Target, a DUF4911 domain-containing protein from Bacilli: MESMIIPKKETLIYFDKVDSWILSEEITDNGIILVFKKDTPKEISTLLDIIKDKLDFKIKDYSISN

Starting binder, a nanobody (VHH): QVQLQESGGGLVQPGGSLRLSCAASGSISRFKIMGWYRQAPGKQREPVAISYVVGIAKYAEPVKGRFTISRDNAQNKVYLQMNSLKPEDTAVYYCWLYGGGGGGESWGQGTQVTVSS

Here is the predicted structure of the unmutated complex.
Amino acid sequence: MESMIIPKKETLIYFDKVDSWILSEEITDNGIILVFKKDTPKEISTLLDIIKDKLDFKIKDYSISN
Amino acid sequence: QVQLQESGGGLVQPGGSLRLSCAASGSISRFKIMGWYRQAPGKQREPVAISYVVGIAKYAEPVKGRFTISRDNAQNKVYLQMNSLKPEDTAVYYCWLYGGGGGGESWGQGTQVTVSS
Repeated sequence: MESMIIPKKETLIYFDKVDSWILSEEITDNGIILVFKKDTPKEISTLLDIIKDKLDFKIKDYSISN
Repeated sequence: QVQLQESGGGLVQPGGSLRLSCAASGSISRFKIMGWYRQAPGKQREPVAISYVVGIAKYAEPVKGRFTISRDNAQNKVYLQMNSLKPEDTAVYYCWLYGGGGGGESWGQGTQVTVSS
């Protein structure tokens, strides 16, 4: 059986392509709340929507900073 | 171009505790993945604990409840608190990081942990 704690490919993509656009995070009981930088390209939020349910952690919500 | 340096290994009796430290240097993303793997003699290297963001980590089943990973993002350090140590925890422990300046994985040189009477 594969190890359950080896990082999933989607988690690696998150840290390769999405993480640098994050301004802040808040850890809650039901997942992480993210705030993205004001100038975050739309393709980054699209990518997050595609991968977020396959991450090794839960994203509760995200927003873009003003 | 991330370099990792482990410390804190040693010889300890069963039931004892050790705290491993890993210092990361170089260009590092804000939320890089950091963790610990171990390799016992004659076995494959296996993940022990992986920290994805501050406060969120996953543990291999044999160490749950006994080991705690923590990180200090301001100092680029990760720690492994190992309590209730058993002889089967004897291994070389490697600091591991994903998402450094050049991307991909980085590994430390390892620190020996020996649990024996």

The site on the target combines loop residues Ile5, Ile6, Pro7, Asp56 and Phe57, helical residues Thr11, Leu12, Phe15, Asp16 and Asp19, and strand residues Glu25, Ile27 and Ile32. It is largely hydrophobic, with several acidic side chains. Numbering is sequential along each chain and follows no antibody scheme.

All structures and binding effects described here are computed predictions, and none is an experimental measurement. Each step applies one or two swaps to the template, the best binder so far, and is compared with it.

Step 1, Ile50Phe in CDR2, leaves predicted affinity about unchanged. The isoleucine lies against target Ile5 and Pro7, and the larger phenylalanine keeps both while also reaching Ile6. This nonpolar loop appears to have room for a ring, but the added contact brings no clear benefit here, so the template keeps Ile50.

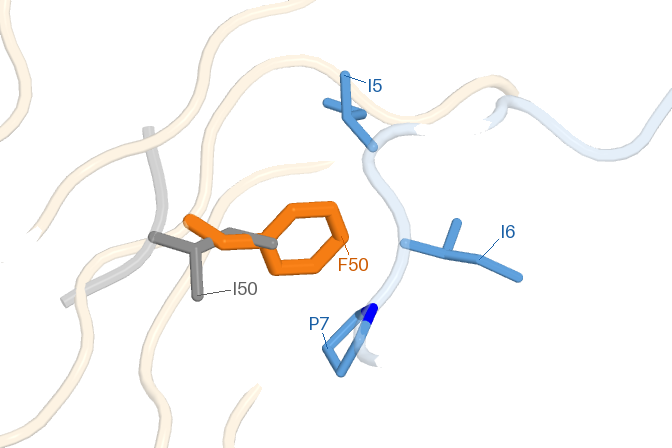
Ile50Phe beside target Ile5, Ile6 and Pro7, with the old side chain in gray, the new one in orange and target residues in blue. In every panel, a dashed line is a polar contact in that particular model; a bond that most other predictions lack is treated as absent in the text.

In step 2, Tyr98Ile in CDR3 is predicted to bind far worse. The tyrosine rests against Leu12 and Asp16 of the target helix and hydrogen-bonds to Asp16, whereas isoleucine only grazes Leu12. A ring tipped with a hydroxyl suits neighboring greasy and acidic residues, and a shorter, purely nonpolar side chain probably serves neither well.

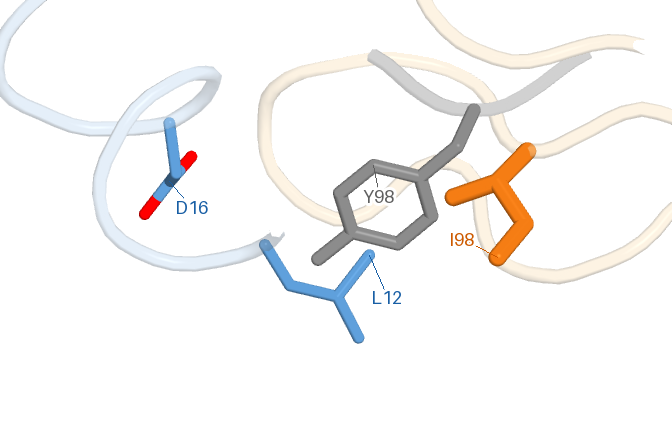
Tyr98Ile with target Leu12 and Asp16.

Step 3, Phe31Met+Tyr98Met, comes out behind in the prediction. In CDR1, Phe31 leans on target Phe15, but the methionine finds no lasting partner. Met98 does reach target Leu12, though it gives up Asp16 and the hydrogen bond. Flexible chains seem to be poor substitutes for these rings, although the cost cannot be divided between the swaps.

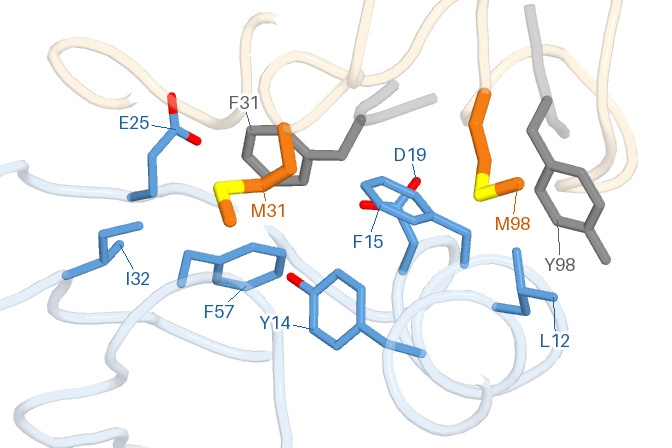
Phe31Met+Tyr98Met, with target residues including Leu12 and Phe15.

Step 4, Tyr52Thr+Tyr98Val, is predicted to be severely damaging. Tyr52 in CDR2 spans target Pro7, Thr11, Asp56 and Phe57, while Tyr98 holds the helix. With both shortened, the binder cannot be placed reliably on the target, so there are no new contacts to interpret. Since changing Tyr98 alone is already very costly, this says little about Tyr52 itself.

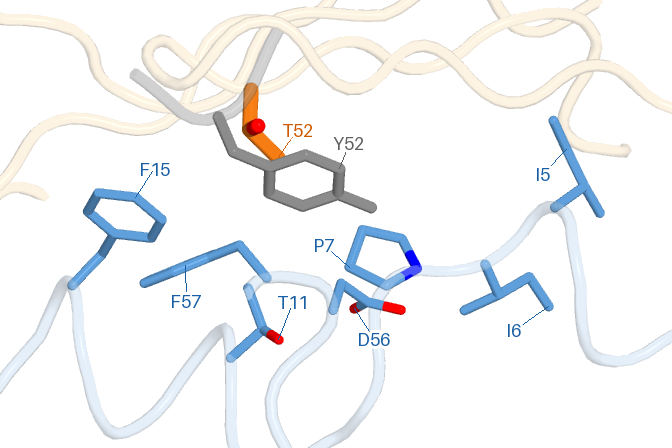
Tyr52Thr among target residues including Pro7, Thr11, Asp56 and Phe57.

With Met34Ala in CDR1, step 5 is predicted to bind better. Neither side chain makes a sustained contact with the target, and the differences appear elsewhere. Binder Val53 now meets target Phe15, Val54 meets target Ile32 and Phe57, and Arg30 loses its salt bridge to target Glu25. Position 34 usually points into a nanobody's core, so a smaller residue may let the loops settle differently against the hydrophobic surface. This design becomes the template.

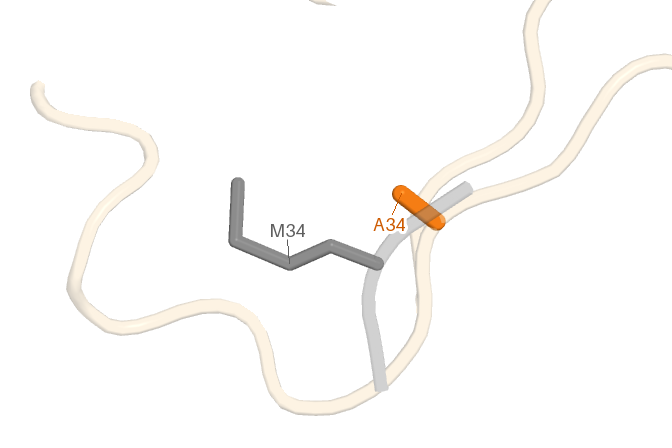
Met34Ala, with no target residue close enough to be drawn.

Predicted affinity is lower in step 6, Lys58His in CDR2. Like the lysine, histidine touches target Ile5 and Asp56 and hydrogen-bonds to the Asp56 backbone. The salt bridge to Asp56 disappears, however, as does the contact between binder Val54 and target Phe57. Histidine is mostly uncharged at neutral pH, which suggests that the positive charge matters beside this aspartate.

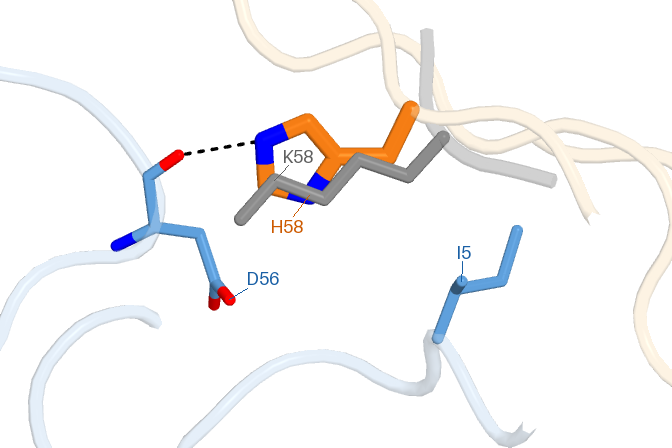
Lys58His with target Ile5 and Asp56.

Step 7, Tyr59Arg+Tyr98His, is computed to be strongly unfavorable. Position 59 in CDR2 only brushes target Ile5 with either side chain. His98 retains Leu12 and the hydrogen bond to Asp16 on the target, but its smaller ring no longer lies against Asp16, and binder Ile33 loses target Pro7. The hydrogen bond may be insufficient without the tyrosine's bulk, though Arg59 could share the blame.

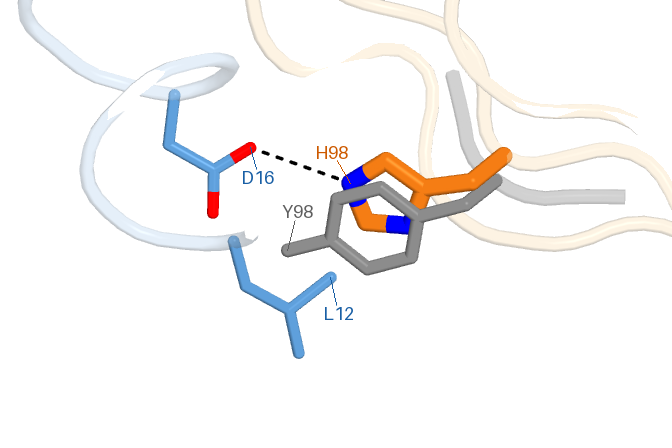
Tyr98His with target Leu12 and Asp16.

In step 8, Gly101Arg in CDR3 is predicted to bind worse. The glycine's backbone hydrogen-bonds to the backbone of target Phe15 and also to Asp16. Arginine loses both bonds and makes no persistent contact of its own, despite the nearby acid. A new contact between binder Ile56 and target Ile32 does not compensate. The likely cost is a loop that no longer sits close to the helix.

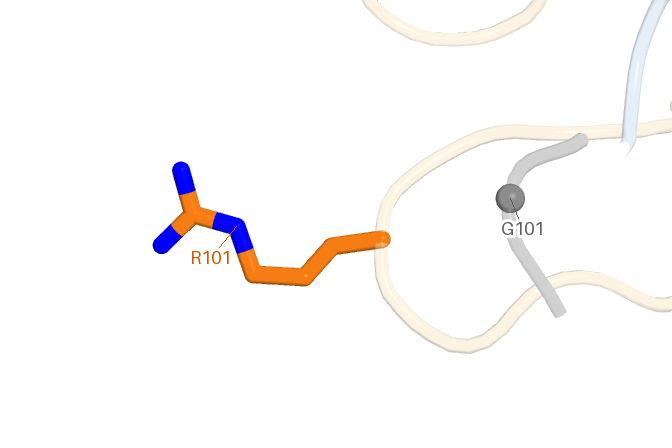
Gly101Arg, with the old binder laid onto the new pose and no target residue near enough to be drawn.

Step 9, Tyr59Val+Gly100Ser, also comes out behind in the prediction. Val59 skims target Ile5 as the tyrosine does, while Ser100 in CDR3 loses the glycine's faint contact with target Phe15 and Asp16. Elsewhere, binder Arg30 gains salt bridges to target Asp19 and Glu25, and binder Ile56 reaches target Ile27. Meanwhile, binder Ile33, Val53 and Val54 lose target Pro7, Phe15 and Ile32, respectively. The new charge pairs apparently cannot repay the lost hydrophobic contact.

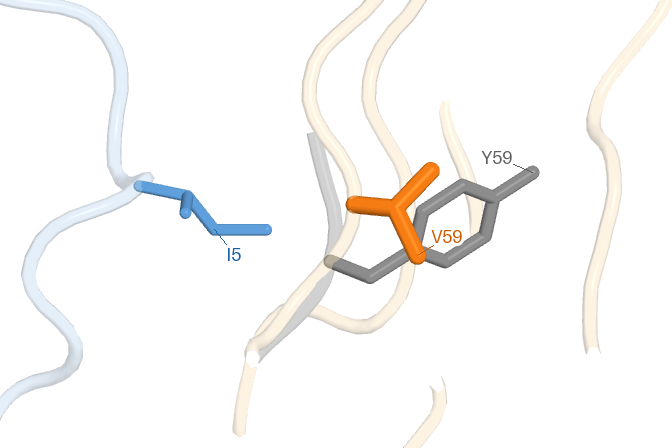
Tyr59Val beside target Ile5.

Step 10, Ile50Phe+Ile56Leu in CDR2, is predicted to be advantageous. Phe50 again adds target Ile6 to Ile5 and Pro7. At binder position 56, the isoleucine touches target Phe57, whereas leucine lies against target Asp56. Binder Lys58 keeps its salt bridge but loses Ile5 and its hydrogen bond to the target backbone. Phe50 makes no clear difference in step 1, so the gain may come from Leu56 or from how the ring fits its changed surroundings. Both swaps enter the template.

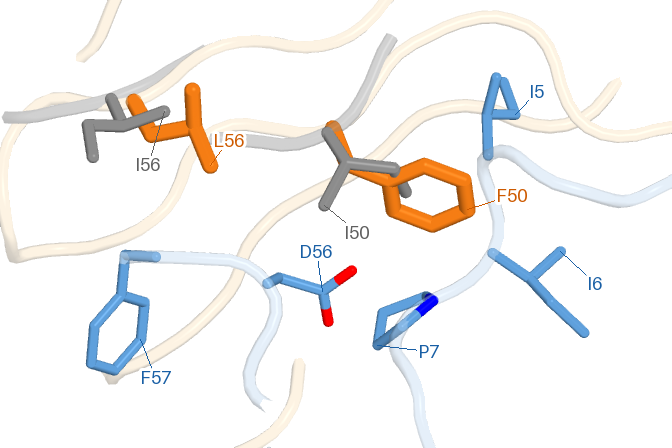
Ile50Phe+Ile56Leu with target Ile5, Ile6, Pro7, Asp56 and Phe57.

In step 11, the reversal Phe50Ile is computed to be unfavorable. The contact with target Ile6 goes, and binder Leu56 leaves target Asp56, although Lys58 regains target Ile5 and its backbone hydrogen bond. This isolates a predicted benefit of Phe50 in the current template, perhaps from covering more of the loop and helping to seat Leu56. A swap that is neutral in one background can matter in another.

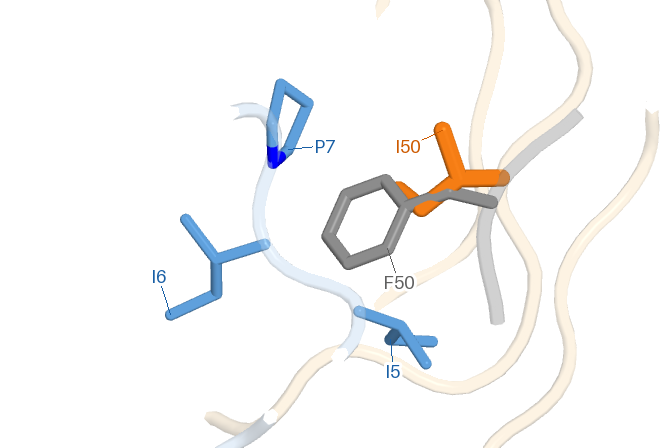
Phe50Ile with target Ile5, Ile6 and Pro7.

Step 12, Ala57Ile+Gly99Lys, comes out ahead in the prediction. Neither binder position, 57 in CDR2 or 99 in CDR3, engages the target consistently before or after, so the contacts do not explain the gain. An effect on loop shape is possible, as is a general attraction between lysine and the acidic site, but neither swap can be credited alone. The template takes both.

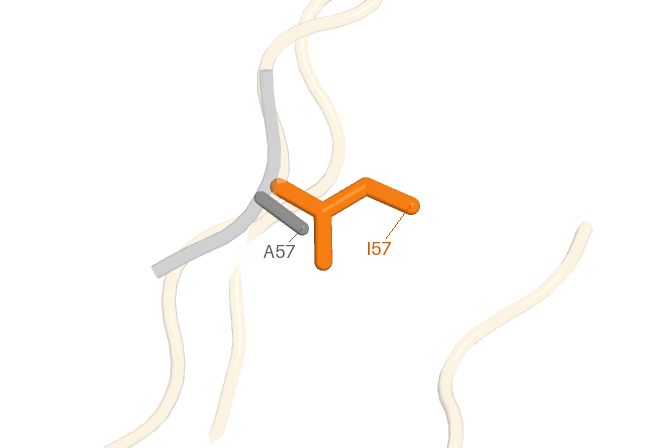
Ala57Ile, with no target residue within drawing range.

Predicted affinity is far lower in step 13, Gly100Val. The glycine is in only light contact with target Phe15 and Asp16, and valine just grazes Phe15. The larger changes are next door, where binder Gly101 loses its hydrogen bond to the Phe15 backbone and Gly102 loses its bond to Asp16. Glycine at 100 probably allows a bend or a close approach that a branched side chain prevents.

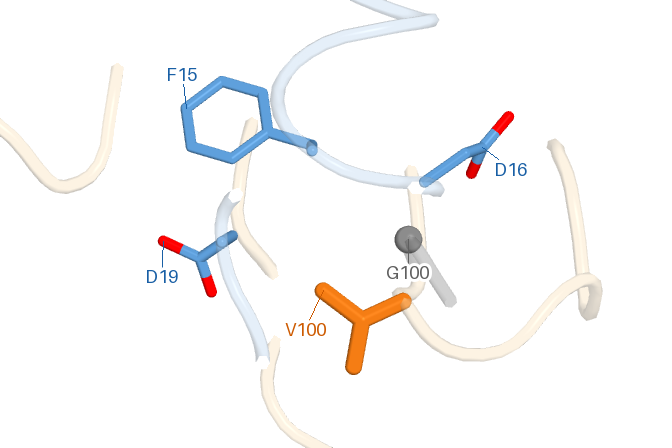
Gly100Val near target Phe15, Asp16 and Asp19.

Step 14, Tyr52Leu+Lys58His, is predicted to bind much worse. In this template, Tyr52 lies against target Pro7, Thr11 and Asp56 and hydrogen-bonds to Asp56. Leucine has no hydroxyl and contacts target Phe15 and Phe57 instead. His58 loses the salt bridge and detaches, binder Leu56 leaves target Asp56, and Phe50 loses target Ile5. Stripping the aspartate of its partners is a plausible cause, though Lys58His is already unfavorable alone and the leucine's share is uncertain.

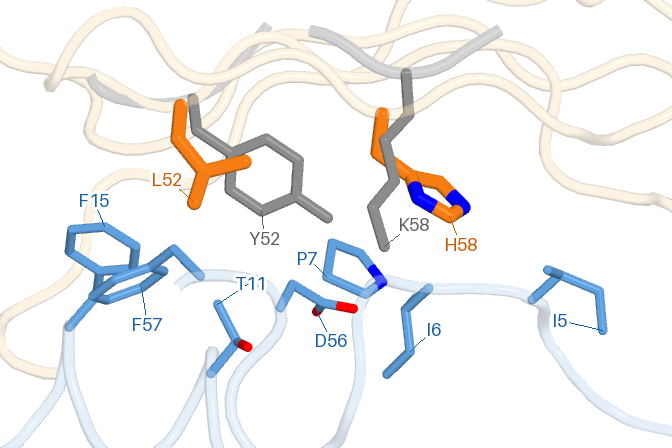
Tyr52Leu+Lys58His among target residues including Pro7, Thr11, Phe15, Asp56 and Phe57.

In step 15, Ile33Phe+Gly101Gln falls far behind in the prediction. Phe33 in CDR1 keeps the isoleucine's contacts with target Pro7 and Phe15 and adds Thr11. Gln101 preserves the backbone hydrogen bonds and adds target Ser20, so those bonds do not strictly require glycine. In CDR2, however, Tyr52 loses its hydrogen bond to target Asp56, and Val54 loses target Ile32 and Phe57. The added bulk of either swap may tilt CDR2 away from the target.

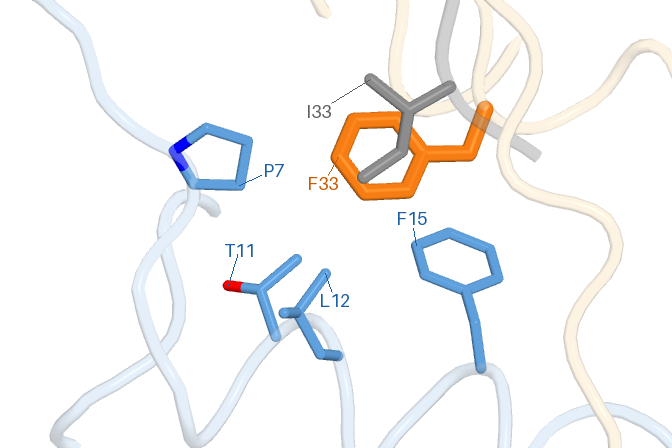
Ile33Phe with target Pro7, Thr11, Leu12 and Phe15.

Step 16, Val54Ile in CDR2, is predicted to be tolerated, with essentially no change. Both side chains sit against target Ile32 and Phe57. This hydrophobic patch seems to accept an extra carbon without rewarding it, and the template keeps Val54.

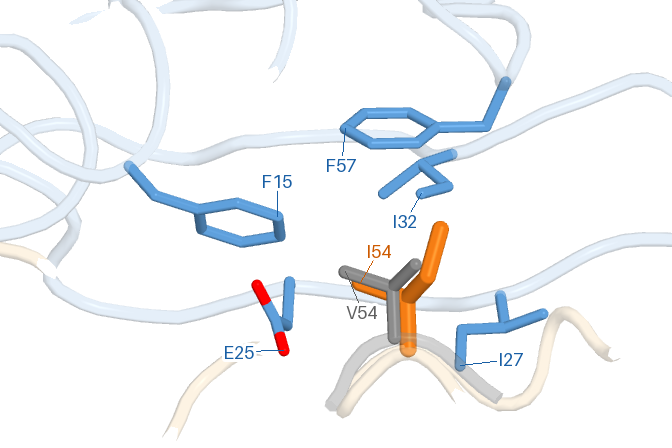
Val54Ile near target residues including Ile32 and Phe57.

Step 17, Ile33Leu+Gly102Lys, is computed to be highly unfavorable. Leu33 keeps target Pro7 but loses Phe15, suggesting that the position of the branch matters. Lys102 in CDR3 loses the glycine's backbone hydrogen bond to target Asp16 and forms no salt bridge in exchange. Binder Tyr52 picks up target Phe57, but both swaps loosen the hold on the helix, and either could drive the result.

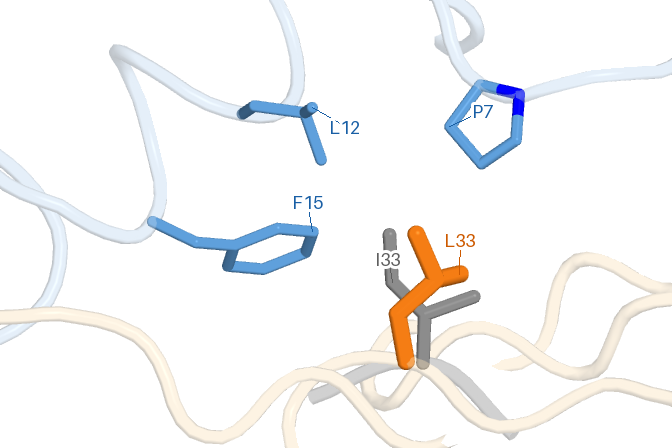
Ile33Leu with target Pro7, Leu12 and Phe15.

In step 18, Gly100Asn+Gly101Lys is predicted to be very damaging. Asn100 only brushes target Asp16. Lys101 keeps a backbone hydrogen bond to Asp16 but loses the one to Phe15. Binder Gly102 also loses its bond to Asp16, and Tyr98 no longer rests against that residue. Replacing adjacent glycines probably reshapes the stretch of CDR3 that follows the helix.

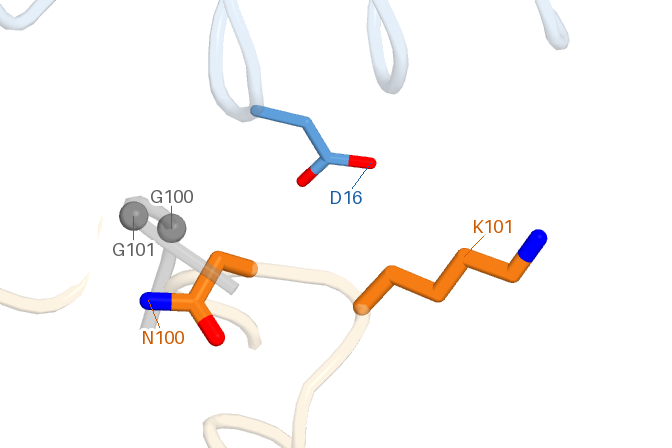
Gly100Asn+Gly101Lys near target Asp16, with the old binder laid onto the new pose.

The best design overall is the template from step 12, carrying Met34Ala+Ile50Phe+Ile56Leu+Ala57Ile+Gly99Lys. It is predicted to bind far better than the starting nanobody, and its interface is modelled with confidence.

Its sequence is: QVQLQESGGGLVQPGGSLRLSCAASGSISRFKIAGWYRQAPGKQREPVAFSYVVGLIKYAEPVKGRFTISRDNAQNKVYLQMNSLKPEDTAVYYCWLYKGGGGGESWGQGTQVTVSS

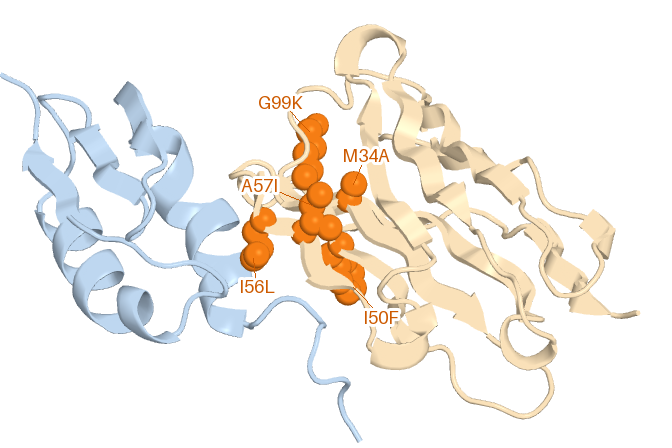
The whole final complex, with the target in pale blue, the binder in pale orange and the side chains that differ from the start as orange spheres.

Against this target, the predictions favor hydrophobic coverage together with well-placed partners for its aspartates. The target loop from Ile5 to Pro7 is covered by binder Pro47, Trp96 and Phe50, whose ring helps in the presence of Ala34 and Leu56. Ile33 spans target Pro7 and Phe15, Val53 adds to the cover of Phe15, and valine or isoleucine at 54 suits target Ile32 and Phe57. Target Asp56 is best served by a tyrosine at 52 and a positively charged lysine at 58, with Leu56 alongside. On the helix, the predictions favor Tyr98 against Leu12 and Asp16, and glycines at 100 to 102, where the backbone supplies hydrogen bonds. Binder Lys32, which is never varied, also touches target Phe15 and pairs with Asp19. Ala34 and the pair Ile57 and Lys99 are worth keeping, although their predicted benefit appears indirect.

The predictions argue against shrinking the interface tyrosines, removing the charge at 58, or adding side chains at 100 to 102, even basic ones that might seem to complement Asp16. Changes to Ile33 also fare badly, though they are only tried alongside other swaps. New contacts are a poor bargain in these predictions when they cost the hydrophobic fit or the hydrogen bonds to target Asp16 and Asp56.